# Fitting a minibinder to an ArsR family regulator

Let's begin with an arginine. It sat in a loop of our target, an ArsR family transcriptional regulator from Methanosarcina, and like any arginine it had two things to offer a partner: a positively charged tip, and a long stem that greasy side chains can lie against.

Here is the target sequence: MEGIPTPLLKEIGCLYNSKVLHDRRTKILNVYTNQLKTIKEAEHIYGISSVITEGYADSISEKVKEGVPVELIVPLHIAEELKQSPYAEKLEILKSYSNFQLRYKSEDLKMGLIVTNKCLALSLYKKSGIEYDVTTGLFSSDPKAIEWGERLFGYYKTHSEVKLHGNHAL

And here is the starting minibinder, 80 residues long: MTLLQLFRLKAKKFLKGESPEEIKEIIKILLKNVMEYLKKTKNPSEHKQYKKMKKMLKEMLKLVESGKPKGLDKIYKKYA

Here is the predicted structure of the unmutated complex.
């Protein structure tokens, strides 16, 4: 699986009991709406995403304002998008919260990750950017899967080609 | 991206390679799905996006029903 470091790939068996959600014609936003539910129920959030929408931005903002710890890693093109309308004002407000951290990477991320106290949500990307396809999501409440996801987030936080634009601060 | 743009990518995938008759039926299913999201949403930003999805799908349906399925590429670009 692209974007997963070898040590974590060797332990991918932690995910075998995961629920696989698919988008269907009758439920075309199934993966997306379950991701939003995961965010809304969280008491802490570690997130990696190459996608931003109004729903993600609104739900993350709400959790940050509630005092929930939120750490996000996004590629540069998403970081630039967050500085524009309609996200710019929301981002400026969230920067004042000590429980919010936003980090950037120079390369596209070929997966999406949401790790909370309650679950792991792993999104399978076909291609970053224009050809991005998120019709399948892996969801698990298994403590081993959650721990695996936390390690994956930690890898991206501290390793490889991560560029921290001088706004890492918090 | 907007929620509309995410929806556009997903819809395009379900319509890829389908016959004109299947495209018409899939669009009708997607319209029903979007109408249900419209009824359930409490988020004003998402409601606005669902309205745009409905508009996009109605334009697509009109083109397919009038025998102009190649026009779908223009609609995808319009809502890109």
């Amino acid at each position: 699986m692209e974007g997963i470091p070898t040590p974590l790939l060797k332990e991918i068996g932690c995910l075998y009991n995961s629920k696989v959600l698919h988008d269907r014609r009758t439920k075309i936003l199934n993966v997306y709406t379950n991701q939003l539910k995961t965010i809304k129920e969280a008491e802490h959030i570690y997130g990696i995403s190459s996608v931003i929408t109004e729903g993600y931005a609104d739900s993350i903002s709400e959790k940050v304002k509630e005092g929930v710890p939120v750490e996000l890693i996004v590629p540069l093109h998403i970081a630039e998008e967050l500085k524009q309308s309609p996200y710019a004002e929301k981002l400026e407000i969230l920067k004042s919260y000590s429980n919010f951290q936003l980090r950037y990477k120079s390369e596209d991320l070929k997966m999406g990750l949401i790790v909370t106290n309650k679950c792991l949500a792993l999104s399978l990307y076909k291609k970053s950017g224009i050809e991005y396809d998120v019709t399948t999501g892996l969801f698990s409440s298994d403590p081993k899967a959650i721990e695996w996801g936390e390690r994956l987030f930690g890898y991206y936080k501290t390793h490889s080609e991560v560029k921290l634009h001088g706004n890492h601060a918090l | 991206m907007t929620l509309l743009q995410l929806f556009r990518l997903k819809a395009k995938k379900f319509l890829k390679g389908e016959s004109p008759e299947e495209i018409k039926e899939i669009i009708k299913i997607l319209l029903k799905n979007v109408m249900e999201y419209l009824k359930k949403t409490k988020n004003p930003s998402e409601h606005k996006q669902y309205k745009k999805m409905k508009k996009m799908l109605k334009e697509m349906l009109k083109l397919v029903e009038s025998g102009k399925p190649k026009g779908l590429d223009k609609i995808y670009k319009k809502y890109a």

Every structure and outcome I describe was computed, and none was measured.

That arginine was R25, in a target loop that included D23 through L29. The binder's second helix lay along this loop, while its first helix reached from the loop across to target D133. The start of the binder's chain and its third helix met a neighbouring patch around target Y32 and E54. In each round, a script edited the best design so far, which I'll call the working design.

## The arginine loop and the strand beside it

Round 1 changed N to D at position 33, in the binder's second helix, and was predicted to reduce affinity sharply compared with the working design. The asparagine had hydrogen-bonded to the backbone of target T26 and I28. Aspartate kept the bond to I28 but lost the one to T26, along with the packing against target K27.

These side chains have almost the same shape, but asparagine can both donate and accept hydrogen bonds, whereas charged aspartate can only accept. My inference is that this stretch of backbone needed the donor.

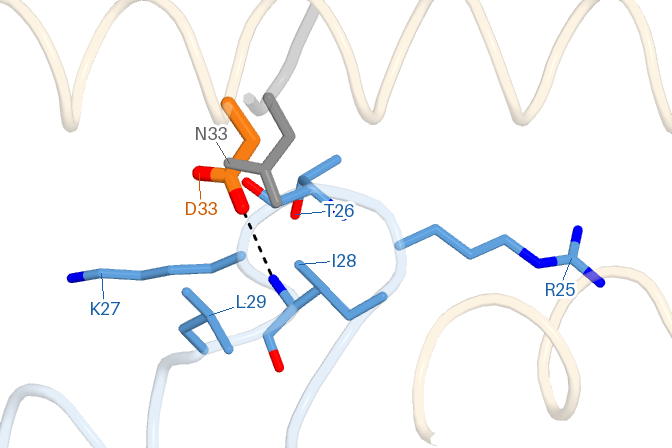
N to D at binder position 33, with the old side chain in gray, the new one in orange and target residues R25 through L29 in blue. The close-ups each come from a single predicted structure, whose polar contacts are dashed; only those that persist from model to model count as bonds in the text.

Round 2 changed K to R at position 13, in the first helix. Against the target, this form performed worse in the prediction than the working design. Both side chains formed a salt bridge with target D133, and both touched and hydrogen-bonded to target T135. Elsewhere, the backbone of binder M1 lost a hydrogen bond to target Y87, but the contacts at the edited position didn't explain the drop.

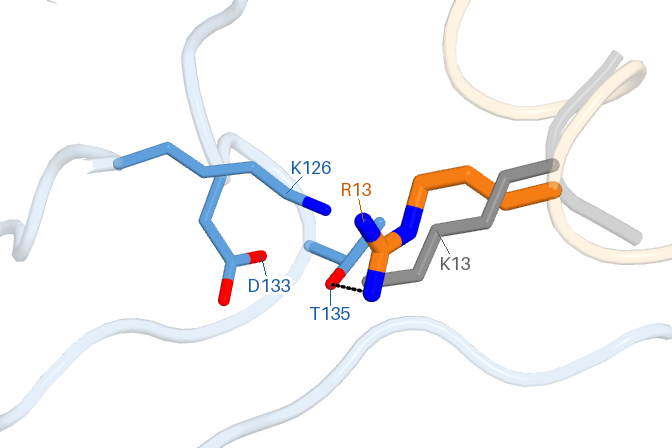
K to R at binder position 13, with target K126, D133 and T135.

## The helical patch and the loop backbone

Round 3 combined T to A at position 2, E to Y at position 46 and Q to F at position 49. As modelled, this looked like a far worse binder than the working design. Binder E46, in the third helix, had hydrogen-bonded to target Y32, while binder T2 and Q49 had only grazed the surface around target E54.

The variant couldn't be placed reliably on the target, so I have no new contacts to offer. Aromatic rings may have crowded a rather polar patch, but we can't single out any one edit.

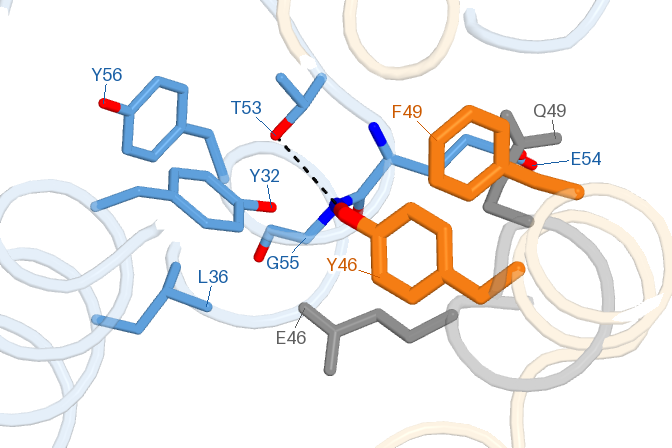
E to Y at binder position 46 and Q to F at position 49, with target residues including Y32, L36 and E54.

Round 4 brought F to Y at position 7, L to I at position 30 and N to D at position 33. This variant was expected to associate with the target much less readily than the working design. Binder F7 and L30 had both rested against target I28, beside the backbone held by binder N33, and after the edits no dependable arrangement emerged. The aspartate had already been costly alone, so we can't tell whether the added hydroxyl or the shifted branch did further harm.

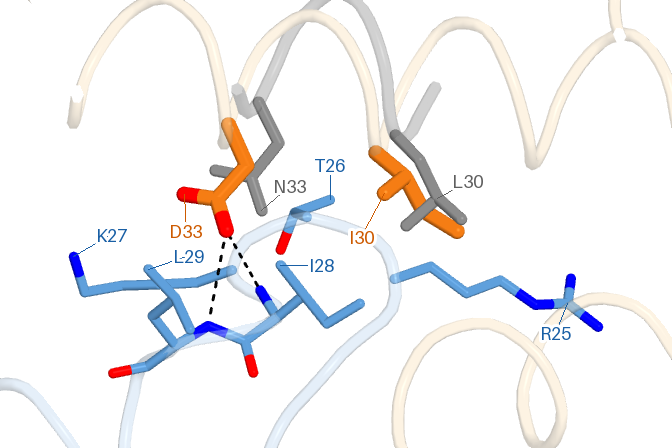
N to D at binder position 33 and L to I at position 30, with target R25 through L29.

## Between D133 and R25

Round 5 changed L to M at position 9, in the first helix, and the computed verdict was an improvement. Leucine had made no consistent contact with the target, whereas methionine lay against target D133. Next door, binder K10 gained packing and a salt bridge with that same aspartate, although binder F14 lost touch with target D23.

Methionine is unbranched and flexible, so it plausibly reached a surface that leucine couldn't, and it may have helped the lysine settle. This variant became the working design.

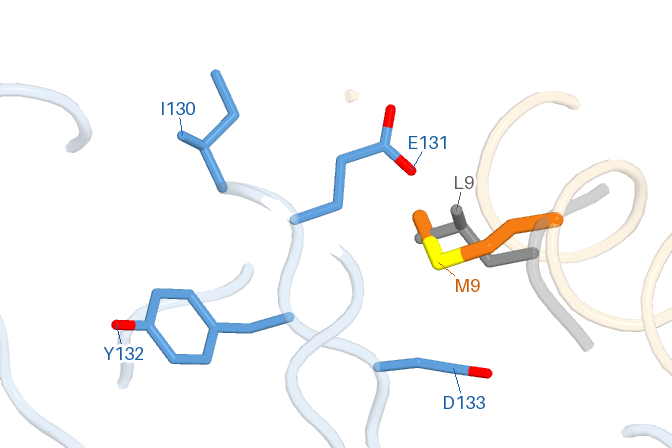
L to M at binder position 9, with target I130, E131, Y132 and D133.

Round 6 combined K to R at position 13, I to Y at position 29 and N to D at position 33. All told, the variant was predicted to bind far more weakly than the working design. The arginine preserved the salt bridge to target D133. The tyrosine touched target T26 but gave up isoleucine's contact with R25, and the aspartate made neither of asparagine's backbone hydrogen bonds. A looser hold on the loop seems a likely cause, though each edit's share was unclear.

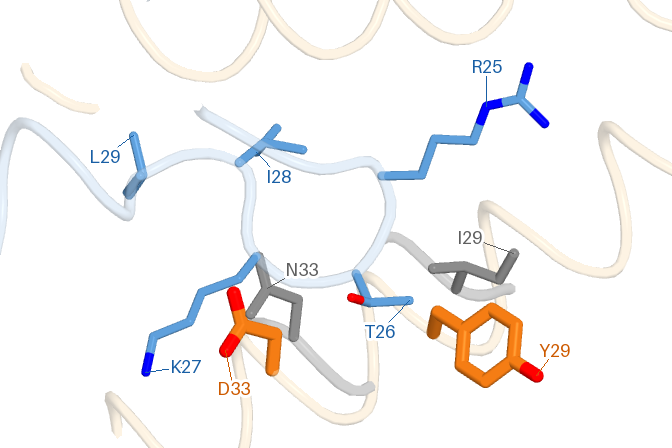
N to D at binder position 33 and I to Y at position 29, with target R25 through L29.

Round 7 changed E to V at position 18, I to E at position 26 and L to M at position 30. Together, these were predicted to reduce affinity greatly compared with the working design. Binder E18, in a loop, had formed a salt bridge with target R25, which valine couldn't do. The new glutamate at position 26 supplied a bridge instead and still lay against the arginine, while methionine touched target I28 but no longer R25.

So a replacement salt bridge wasn't enough. Perhaps the arginine's stem needed its hydrophobic neighbours, although none of these edits was tried alone.

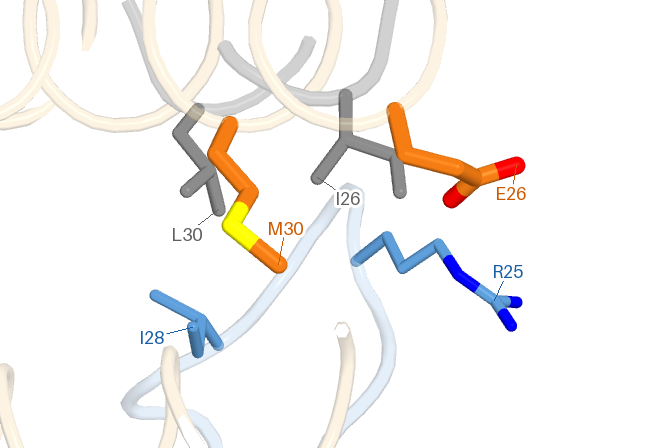
L to M at binder position 30 and I to E at position 26, with target R25 and I28.

Round 8 tried N to D at position 33 by itself, now with binder M9 in place. In the modelling, this form performed worse against the target than the working design. Aspartate again held the backbone of target I28 and lost the hydrogen bond to T26, and it no longer leaned on target T26 or K27. The penalty was smaller than in round 1, but it fitted the same idea of a missing donor.

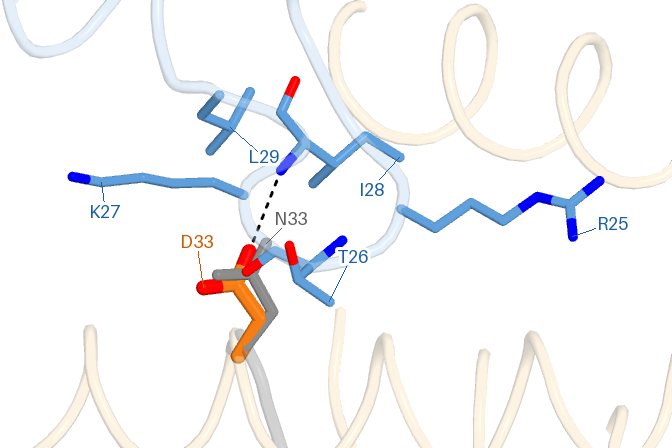
N to D at binder position 33, with target R25, T26, K27, I28 and L29.

Round 9 changed K to F at position 10, in the first helix, and the variant looked, in the prediction, like a much poorer binder than the working design. Consider what that lysine had been doing. It lay against target I28 and L29, formed salt bridges with target D23 and D133, and hydrogen-bonded to the backbone of target V134.

With phenylalanine, the binder found no trustworthy position on the target. A ring can supply hydrophobic surface but has neither the charge nor the donor, which probably made it a poor fit between the aspartates.

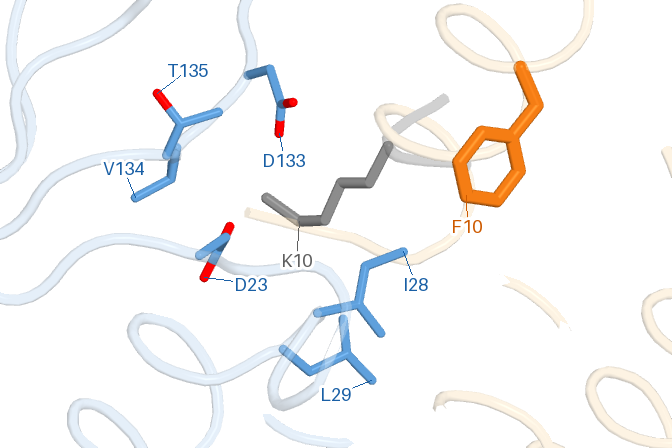
K to F at binder position 10, with the variant laid onto the earlier design's pose, among target D23, I28, L29, D133, V134 and T135.

Round 10 changed I to Y at position 29, in the second helix. The variant was computed to associate far less readily than the working design. Isoleucine had touched target R25 and T26, and tyrosine kept only T26. Farther away, the backbone of binder M1 and L3 lost hydrogen bonds to target Y87 and E54, respectively, though binder K13 regained target T135. The larger ring may have shifted how this particular design sat.

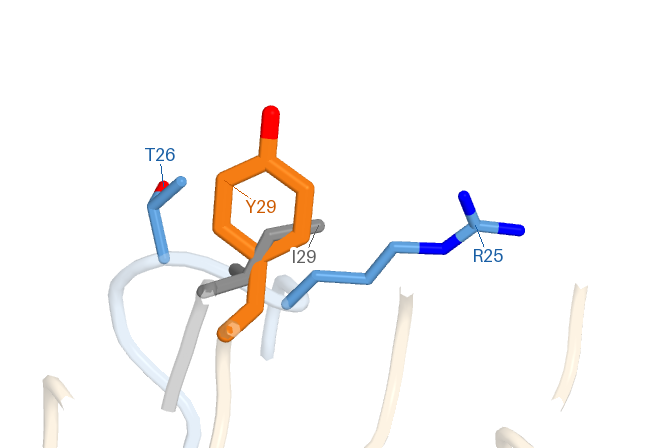
I to Y at binder position 29, with target R25 and T26.

Round 11 combined K to R at position 13, L to F at position 30 and N to S at position 43. In sum, the prediction was an improvement over the working design. Arginine kept the salt bridge to target D133 and added packing against target K126, despite bringing like charges close. Phenylalanine touched target R25 and I28, as leucine had, and serine, in a binder loop, preserved the hydrogen bond to target D58.

It's tempting to think the ring filled its space better, especially since the arginine alone had fared worse in round 2. But that was a different background, and neither of the other edits was isolated. The credit belonged to the set, and all three went into the working design.

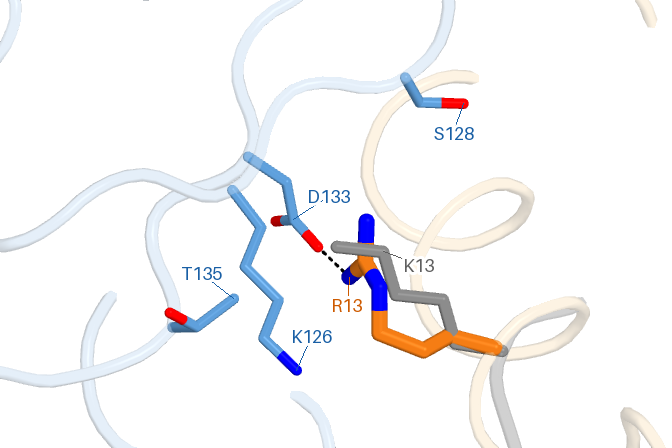
K to R at binder position 13, with target K126, S128, D133 and T135.

## The outer surface and the side of the loop

Round 12 changed Q to N at position 5, K to E at position 40 and K to D at position 70. Taken together, the variant was expected to bind about as strongly as the working design, which stayed in place. None of these positions, in the first, second and fourth helices, had a lasting target contact before or after. That probably explains why even reversing charges mattered so little. A salt bridge appeared between binder E22 and target R25, without evident benefit.

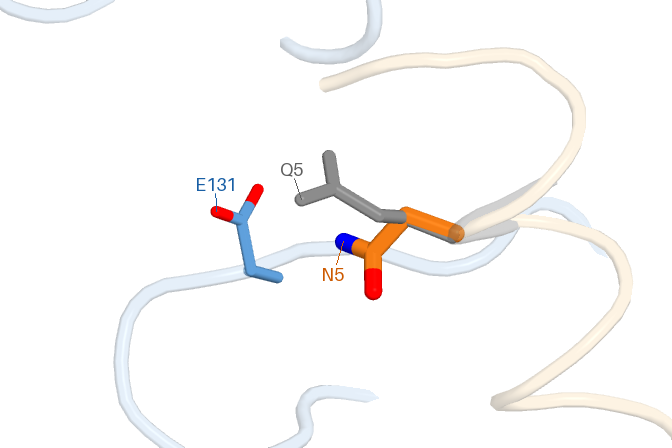
Q to N at binder position 5, with target E131.

Round 13 brought T to S at position 2, I to Y at position 29 and V to A at position 64. The combination was predicted to roughly preserve the working design's affinity, and it wasn't carried forward. Serine only brushed target E54, where threonine had packed, and position 64 stayed out of the interface. This time tyrosine kept contact with both target R25 and T26. Binder N33 and Y37 lost hydrogen bonds to the backbone of target T26 and L29, while Y37 picked up a contact with target T33.

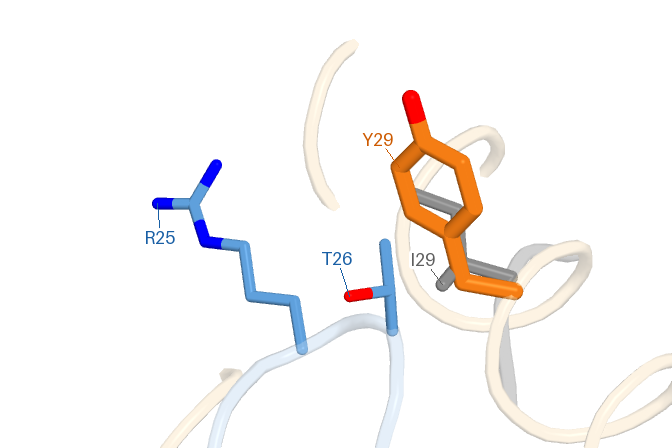
I to Y at binder position 29, beside target R25 and T26.

Round 14 made the edit of I to Y at position 29 alone. Against the target, its computed performance was worse than the working design's. Tyrosine touched target R25 and T26 just as isoleucine had, so the contacts didn't account for the result, and losing R25 can't be the general explanation for tyrosine's troubles. The accompanying edits in round 13 may have offset a cost, but I can't say how.

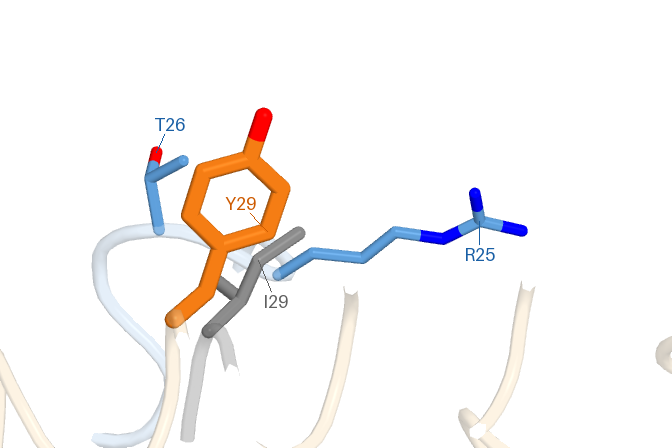
I to Y at binder position 29, with the target loop residues R25 and T26.

Round 15 changed N to D at position 33 in the current working design, and the modelled variant looked like the worse binder of the two. Once more, the hydrogen bond to the backbone of target I28 survived and the one to T26 went, this time with the packing against both. Aspartate had now fallen short in three backgrounds. Since round 13 had lost the T26 bond with no net penalty, I suspect the added charge or reduced packing mattered alongside the missing donor.

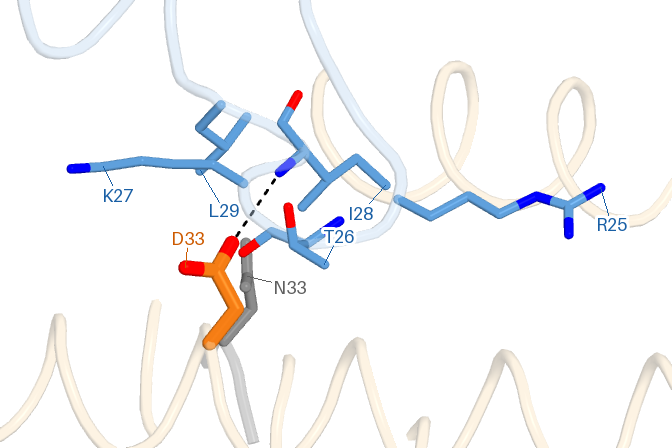
N to D at binder position 33, beside the target loop from R25 to L29.

## The acidic patch around E54

Round 16 changed S to G at position 45, in the third helix. The variant was predicted to associate about as readily as the working design, and it wasn't adopted. Serine had rested against target E54 and hydrogen-bonded to target D58. Glycine lost that packing but bonded to D58 through its backbone, and binder S43 gained packing there too. Those contacts may have made the side chain dispensable.

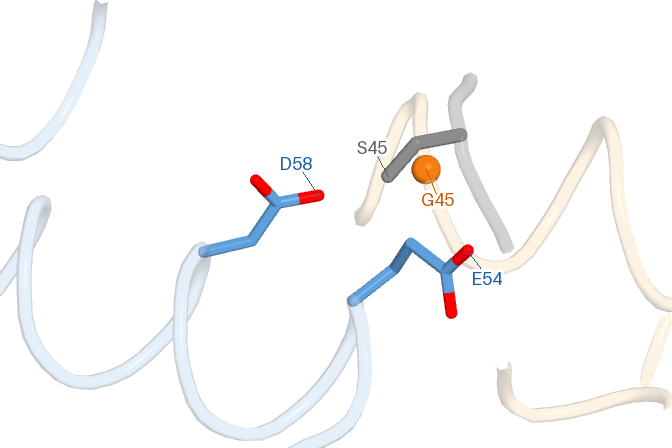
S to G at binder position 45, with target E54 and D58.

Round 17 changed T to S at position 2, and the predicted result was a neutral change, leaving the working design as it was. Threonine had sat against target E54, while serine only skimmed target T53, E54 and Y87. Threonine's extra methyl group apparently contributed little, perhaps because its neighbours held this end of the binder through their backbone.

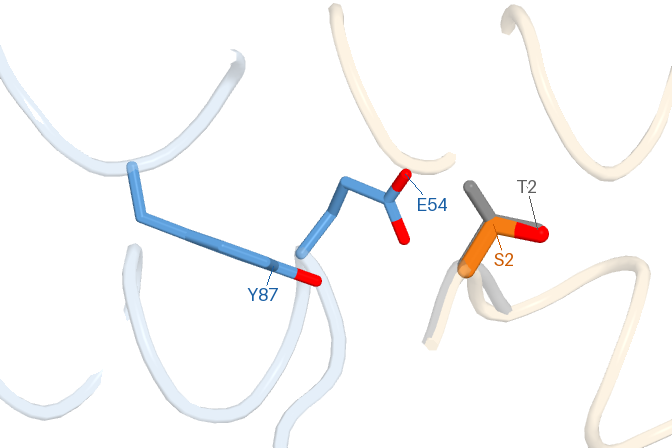
T to S at binder position 2, with target E54 and Y87.

## The whole interface

The best design overall came from round 11, and it was predicted to be a far better binder than the start, with a confidently modelled interface. It carried L to M at position 9, K to R at position 13, L to F at position 30 and N to S at position 43.

Here is its sequence: MTLLQLFRMKAKRFLKGESPEEIKEIIKIFLKNVMEYLKKTKSPSEHKQYKKMKKMLKEMLKLVESGKPKGLDKIYKKYA

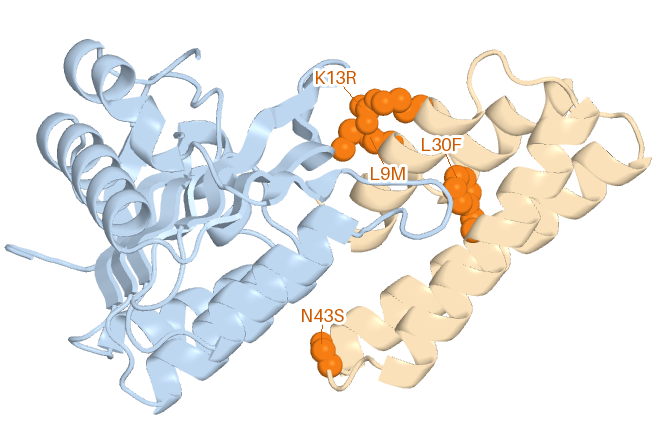
The whole final complex, with the target in pale blue, the binder in pale orange and the side chains that differ from the start as orange spheres.

So what did this target want from a binder? In the first helix, the predictions favored lysine at position 10, between target D23 and D133, with a flexible methionine beside it at position 9. In the second, they favored a neutral amide at position 33, able to both donate and accept hydrogen bonds along the target's loop backbone. Around target R25 and I28, the preferred design had hydrophobic side chains at positions 7, 14, 26, 29 and 30, with binder E18 meeting the arginine's charge. Binder R13, F30 and S43 were favored as a set.

The predictions went against aspartate at 33, phenylalanine at 10, and either tyrosine at 29 or arginine at 13 as a lone edit. They also disfavored the combinations that put aromatic rings at 46 and 49 or moved the glutamate from 18 to 26. Smaller side chains at 2 and 45 were tolerated, as were the edits outside the interface at 5, 40 and 70. Above all, the predictions favored a binder that covered the arginine loop with hydrophobic side chains, hydrogen-bonded to its backbone, and kept a positive charge between the target's aspartates.